# A minibinder against a bacterial nuclear transport factor 2 family protein

An exposed asparagine stood on a helix in the middle of the binding site, its amide able both to donate and to accept hydrogen bonds. It belonged to the target, a bacterial protein of the nuclear transport factor 2 family.

Target sequence: MQEQQARQDIDALLKTYFDGLYHGDPARLREVFHPQAQLFGEVRGAPYQNTVDGWLNAVASRPSPQAKGESFQMETLEVQLHNQIAYVRAHCPMLGFNYFDYLALMHNGERWLITNKLFTHVDA

Starting binder sequence: SEEARRRAAARAEALRAMRENQRRLRALLARLAKAGRGSGEDRELRRQLAELNRRFLEQLEEIARKHGLEPPEVTEEELEEGDLFALIEKFFA

Co-folded model of the target and the binder:
Amino acid sequence: MQEQQARQDIDALLKTYFDGLYHGDPARLREVFHPQAQLFGEVRGAPYQNTVDGWLNAVASRPSPQAKGESFQMETLEVQLHNQIAYVRAHCPMLGFNYFDYLALMHNGERWLITNKLFTHVDA
Amino acid sequence: SEEARRRAAARAEALRAMRENQRRLRALLARLAKAGRGSGEDRELRRQLAELNRRFLEQLEEIARKHGLEPPEVTEEELEEGDLFALIEKFFA
């Protein structure tokens, strides 16, 4: 019963996340990230690490996928939900990169938030 | 080695500069969140973010020369990405 509501809330969070990526919208992305969230991954073969503010600087600095005329192709691949935590795998092709995101989510008592983003890109 | 010591000192200085830069970054992002998308204010704030990124690159070049290190080449694409942690690592890792 509560699991169905949690899944619906997570799906709404993911829609906001994908829309934020597609439009390059830092405000929308900030809504779904914990302020202390950590971002780790790999870009162009190099280790990547950032805070939310540092990552949002990059989002705001570059042209968005929408501004470049790209089609929207972000999608959820898997959601694993247990009580107040979840793990999400997503596929986010954009800006010439075939990104795959692993997102750790936590419910803070009021809403779901992304606490960690781990990502890479692979050849398309 | 002496180069390793210079790189570590330069990296520490760059990280301090980055922490100060993050206060300005946070303020700009907060204003951007309130601006209407596509508005004149939105465009101006995005230009200010680009300028902040460029000035930080200049700070890294200055730090590198201060410590006797050769600044690496940074492409326009790398700068446009706005990932300041990645720039520090490219310079001083």

All complexes described here were computer models, and every binding outcome was predicted from them, not measured.

That asparagine, target Asn57, initially met Leu25, Asn53 and the backbone of Gly82 in the 93-residue, four-helix binder. Each trial mutated the binder and was compared with the baseline, the best design up to that point.

## Trial 1: Positions 49 and 85

Leucine 49 was changed to lysine and phenylalanine 85 to tyrosine. The leucine had grazed target Asn57, Ala60 and Ser61, and the phenylalanine had rested against target Asn50. The variant ranked worse and could not be placed reliably on the target. Added polarity at either contact may have been responsible.

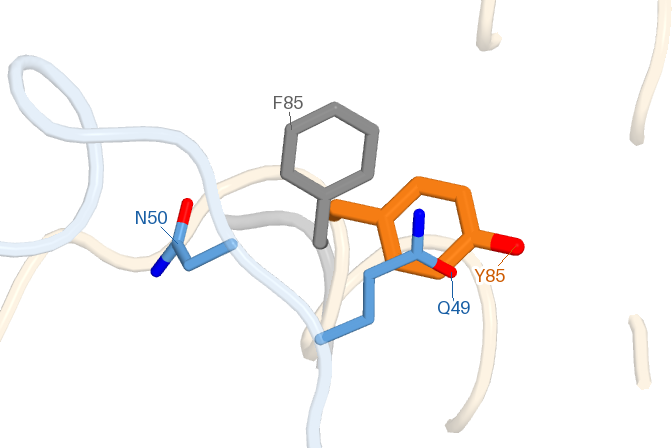
Phenylalanine 85 (gray) to tyrosine (orange), overlaid on the earlier pose beside target Gln49 and Asn50 (blue). The close-ups each come from a single predicted structure, whose polar contacts are dashed; the description keeps to bonds found in a majority of the models.

## Trial 2: Positions 29 and 77

Leucine 29 to glutamine was paired with glutamate 77 to methionine. Only the leucine had made steady contact, with target Asp53 and Leu56. This pair ranked worse, and its position on the target was uncertain. Glutamine perhaps suited that partly nonpolar patch poorly, although its effect was not isolated.

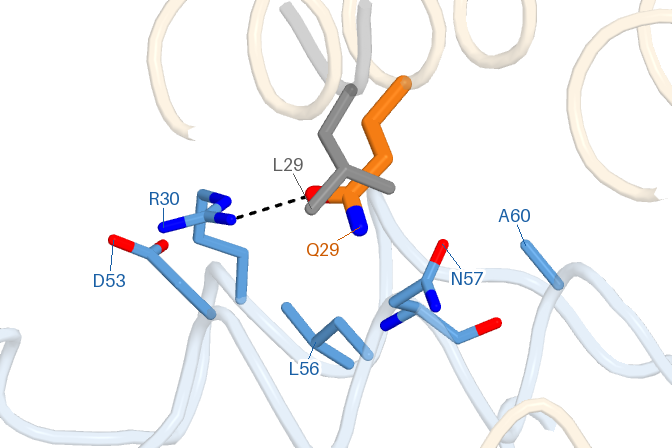
Leucine 29 to glutamine, near target Asp53, Leu56 and Asn57.

## Trial 3: Positions 33 and 37

The mutations were alanine 33 to phenylalanine and arginine 37 to aspartate. The alanine had touched target Ala27, while the arginine had hydrogen-bonded to the backbone of target His23. The design ranked worse, with no dependable model of the complex. The ring may have crowded target Ala27, or the new acid may have repelled target Asp25.

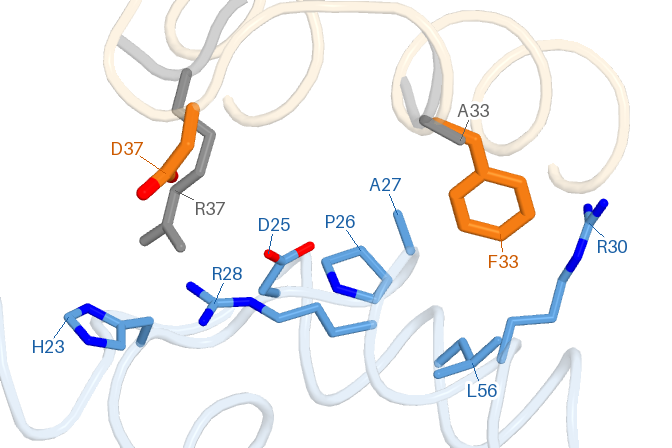
Alanine 33 to phenylalanine and arginine 37 to aspartate, near target His23, Asp25, Ala27 and Arg28.

## Trial 4: Position 83

Aspartate 83, a loop residue lying against target Tyr48, was changed to glutamate. The variant ranked better and became the baseline. Binder Glu83 hydrogen-bonded to target Tyr48 and Asn50 and lay against Tyr48 and Ala58, while binder Leu49 settled onto target Ala60. The extra methylene probably brought the same charge within reach of hydrogen-bond donors.

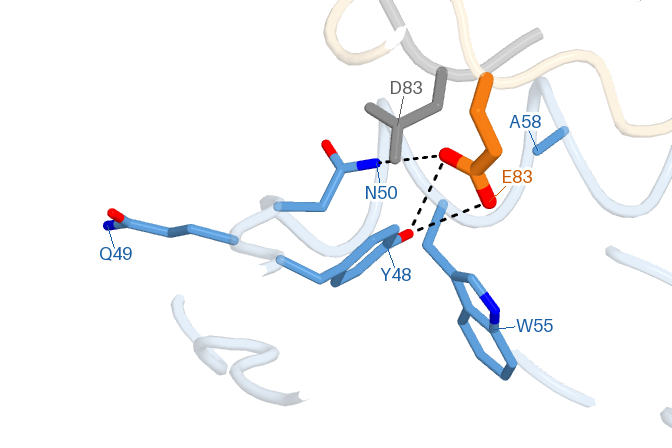
Aspartate 83 to glutamate, with target Tyr48, Asn50 and Ala58.

## Trial 5: Position 37

Arginine 37 was changed to alanine. In the new baseline it had touched target His23 and formed a salt bridge with target Asp25, close to the target's positive Arg28. The ranking was about the same, and arginine was kept. Alanine made no lasting contact, suggesting that the lost attraction and repulsion had roughly cancelled.

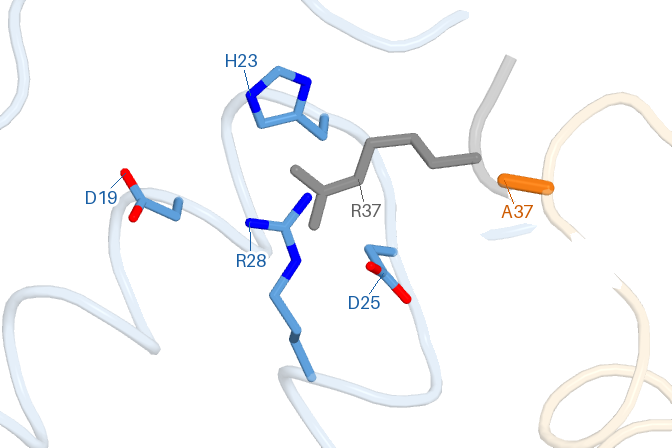
Arginine 37 to alanine, with target His23, Asp25 and Arg28.

## Trial 6: Position 46

Arginine 46 to serine altered a second-helix residue that had only brushed target Gly24, Pro26 and Ala60. This single mutation ranked far worse and left the binder's placement unresolved. Such light contacts did not explain so large a loss.

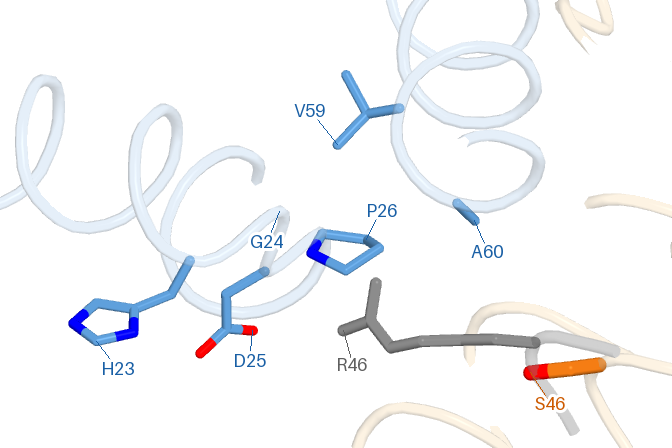
Arginine 46 to serine, near target Gly24, Pro26 and Ala60.

## Trial 7: Positions 49 and 81

Leucine 49 to tyrosine came with glutamate 81 to leucine. The former residue had leaned on target Ala60, and the latter had formed a salt bridge with target Arg44. The combination ranked worse. Tyrosine contacted target Asn57 and Ala60, but the new leucine only skimmed target Arg44, Ala58 and Arg62. Losing the charge pair plausibly outweighed any added packing.

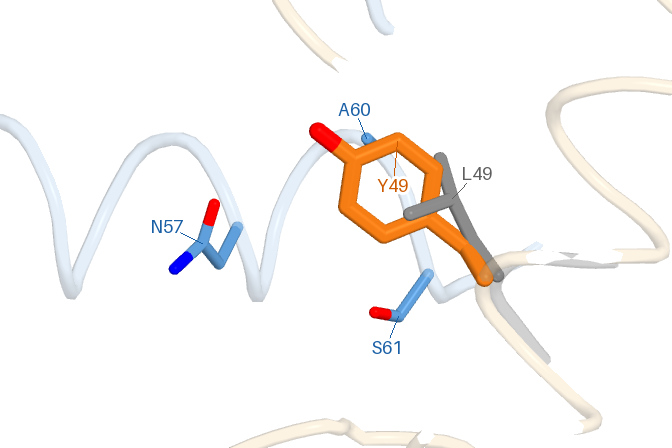
Leucine 49 to tyrosine, beside target Asn57, Ala60 and Ser61.

## Trial 8: Positions 53 and 81

Asparagine 53, hydrogen-bonded to target Ser61, was changed to phenylalanine, and glutamate 81, paired with target Arg44, to isoleucine. The result ranked far worse, and no trustworthy arrangement emerged. Neither hydrocarbon side chain could supply the original polar interaction, a likely reason for the decline.

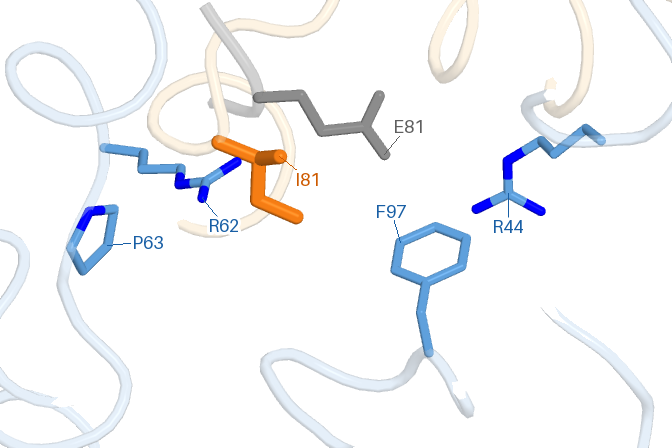
Glutamate 81 to isoleucine, near target Arg44, Arg62 and Phe97.

## Trial 9: Positions 32 and 46

This trial combined leucine 32 to aspartate with arginine 46 to asparagine. The leucine had sat against target Pro26, which the arginine grazed along with target Gly24 and Ala60. The variant ranked far worse, with its placement in doubt. A charge beside the nonpolar proline ring may have been costly, though losing the arginine could have sufficed.

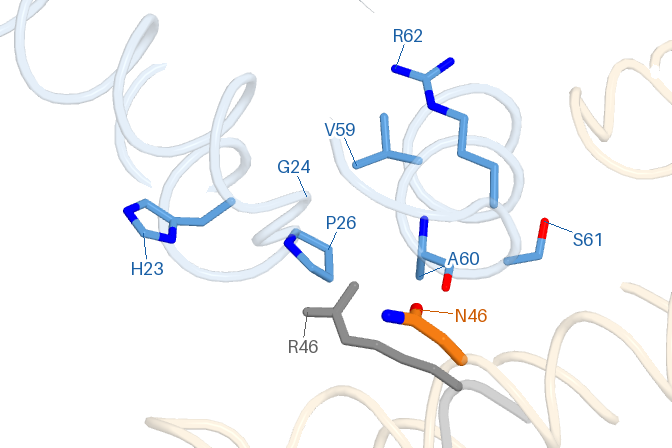
Arginine 46 to asparagine, overlaid on the earlier pose near target Gly24, Pro26 and Ala60.

## Trial 10: Positions 81 and 83

Glutamate 81 was changed to arginine and glutamate 83 to isoleucine. The first had paired with target Arg44, and the second had hydrogen-bonded to target Tyr48 and Asn50. Together they ranked worse. Binder Arg81 made only glancing contacts, and Ile83 lay against target Tyr48 without hydrogen bonds. Binder Glu77 took over the bridge to target Arg44, apparently without making up the losses.

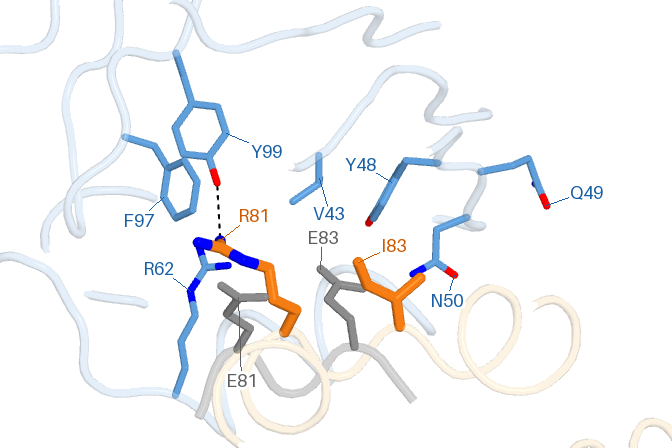
Glutamate 81 to arginine and glutamate 83 to isoleucine, with target Tyr48, Asn50, Arg62 and Phe97.

## Trial 11: Positions 25 and 83

Leucine 25, which had rested on target Asn57, was changed to asparagine, and glutamate 83, the partner of target Tyr48 and Asn50, again to isoleucine. The design ranked about level with the baseline and was not adopted. Binder Asn25 hydrogen-bonded to target Asn57 and the backbone of target Asp53, possibly offsetting the bonds that isoleucine could not make.

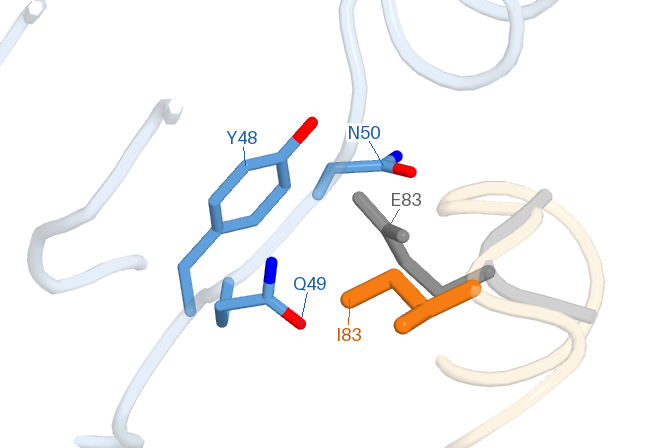
Glutamate 83 to isoleucine, with the old binder overlaid on the new pose beside target Tyr48 and Asn50.

## Trial 12: Positions 29 and 37

Leucine 29 to tyrosine accompanied arginine 37 to leucine. In the baseline, the first residue had touched target Pro26, and the second target His23 and Asp25. The variant ranked worse. Tyrosine hydrogen-bonded to the target backbone at Asp53 and Asn57 but no longer met Pro26, while binder Leu37 kept only target His23. The ring's bulk may have fitted poorly despite its new bonds.

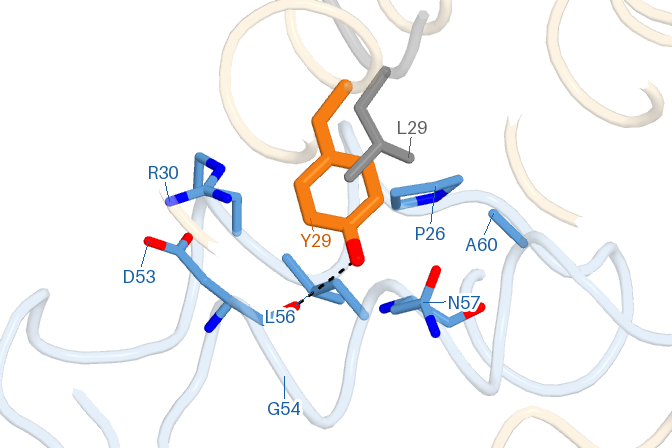
Leucine 29 to tyrosine, among target Pro26, Asp53, Leu56 and Asn57.

## Trial 13: Positions 46 and 50

Arginine 46 to asparagine was tried with alanine 50 to lysine. The arginine had lightly met target Gly24, Pro26 and Ala60, whereas the alanine had no steady partner. This pairing ranked worse. Asparagine just reached target Ala60 and lysine found no lasting contact, consistent with a need for arginine's reach or charge at position 46.

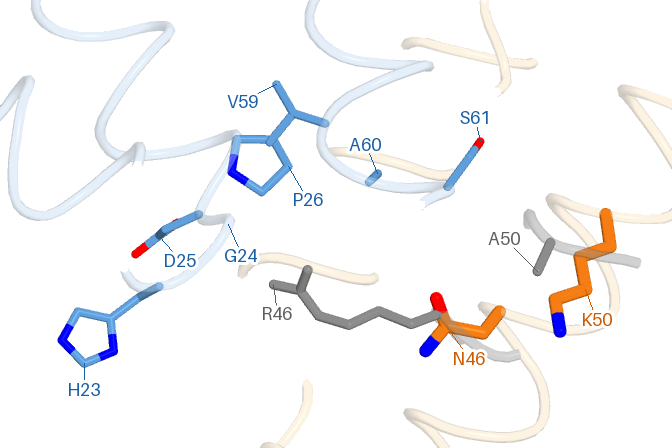
Arginine 46 to asparagine and alanine 50 to lysine, near target Gly24, Pro26 and Ala60.

## Trial 14: Positions 25 and 27

On the first helix, leucine 25 was changed to alanine and alanine 27 to glutamate. Only the leucine had steadily touched the target, at Asn57. The design ranked far better, and both mutations entered the baseline.

Binder Ala25 still met target Asn57, and binder Glu27 had no steady partner. Farther away, target Arg62 gained a backbone hydrogen bond with binder Glu81 and a salt bridge with binder Glu83, which released target Asn50. The smaller residue may have let the binder settle differently, though the added negative charge could also have contributed.

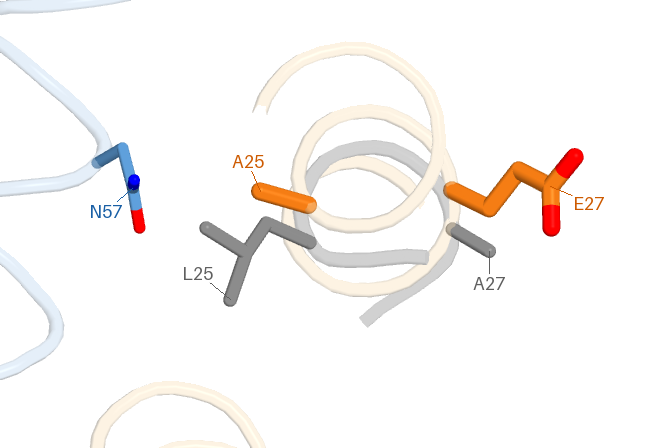
Leucine 25 to alanine and alanine 27 to glutamate, with target Asn57.

## Trial 15: Positions 26 and 29

Arginine 26 to serine was combined with leucine 29 to valine. The arginine had formed a salt bridge with target Asp53, and the leucine had touched target Pro26, Leu56 and Asn57. Ranking better, this variant became the baseline. Valine retained target Pro26 and Asn57, and that asparagine gained a hydrogen bond with binder Ser26 and a backbone one with binder Gln22. Shorter side chains probably let the helix approach more closely.

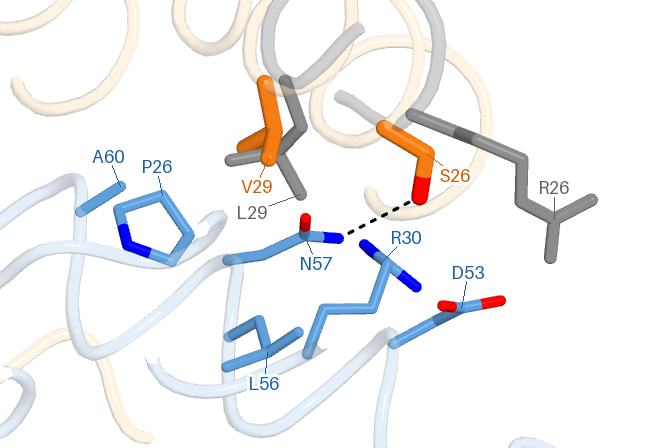
Arginine 26 to serine and leucine 29 to valine, with target Pro26, Asp53 and Asn57.

## Trial 16: Position 46

Arginine 46, by now hydrogen-bonded to the backbone of target Gly24, was changed to tyrosine. The mutant ranked far worse. Tyrosine scarcely reached target Ala60, binder Leu32 lost target Pro26, and binder Arg37 lost a salt bridge with target Asp19. A rigid ring apparently could not replace the long, flexible hydrogen-bond donor at this target loop.

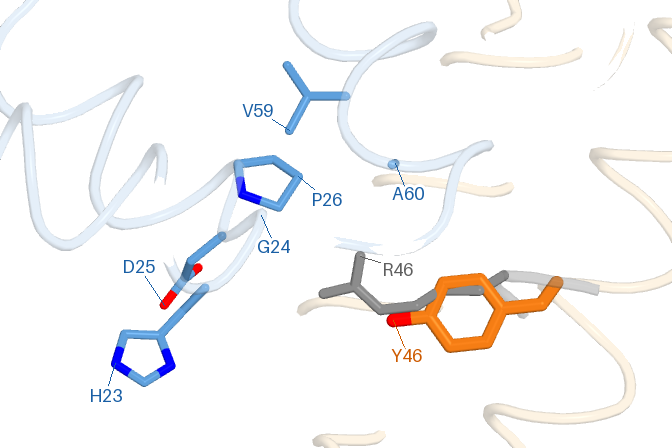
Arginine 46 to tyrosine, near target Gly24, Pro26 and Ala60.

## Trial 17: Positions 83 and 86

Glutamate 83 was returned to aspartate, and alanine 86 was changed to leucine. The glutamate had engaged target Tyr48 and Arg62, while the alanine had grazed target Val43. The pair ranked worse. Leucine lay against target Val43 and Tyr48, and aspartate still bonded to that tyrosine, but the bridge to target Arg62 disappeared, as did contacts of binder Leu32 and Arg37. Shorter reach or added bulk may have shifted the binder.

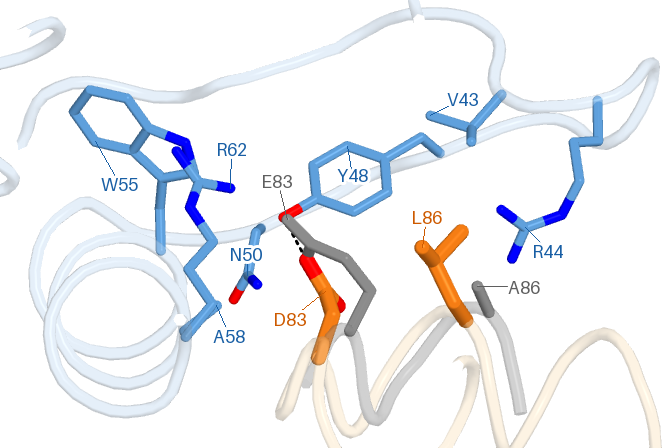
Glutamate 83 to aspartate and alanine 86 to leucine, with target Val43, Tyr48 and Arg62.

## Trial 18: Positions 29 and 83

Valine 29 to leucine and glutamate 83 to aspartate restored two starting residues. The valine had met target Pro26 and Asn57, and the glutamate target Tyr48 and Arg62. This design ranked far worse. Leucine added target Leu56, but binder Gln22 and Ser26 lost their bonds to target Asn57. Aspartate merely rested on target Tyr48, and binder Glu80 parted from target Lys68. The larger residue perhaps held the helix away while the shorter acid fell short of its partners.

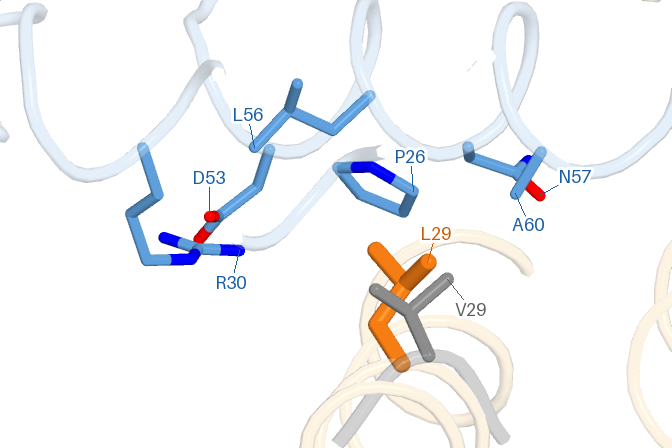
Valine 29 to leucine, beside target Pro26, Leu56 and Asn57.

## What the target wanted from a binder

The best design came from trial 15 and ranked far better than the start, with a confidently predicted interface. It carried leucine 25 to alanine, arginine 26 to serine, alanine 27 to glutamate, leucine 29 to valine and aspartate 83 to glutamate.

Final binder sequence: SEEARRRAAARAEALRAMRENQRRASELVARLAKAGRGSGEDRELRRQLAELNRRFLEQLEEIARKHGLEPPEVTEEELEEGELFALIEKFFA

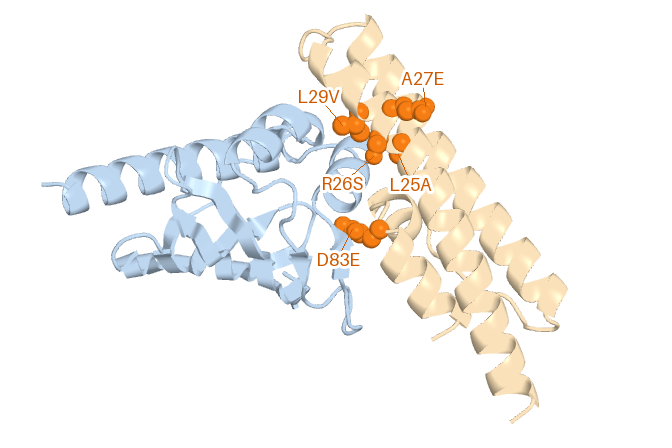
The final complex, with the target pale blue, the binder pale orange and side chains that differ from the start as orange spheres.

The predictions favored small side chains at binder positions 25, 26 and 29, around target Asn57, although these were tested only in paired mutations. They also favored arginine at 46, reaching the target backbone at Gly24, and glutamate at 83, long enough to engage target Tyr48 and Arg62. Less direct evidence supported an acid at 81 for target Arg44, a hydrogen-bonding residue at 53 for target Ser61, and nonpolar side chains at 32, 49 and 85. Binder Arg37 appeared dispensable when changed alone.

The changes to avoid, for predicted binding, were replacing binder Arg46, enlarging position 29, shortening the acid at 83 and putting hydrocarbons at 53 and 81.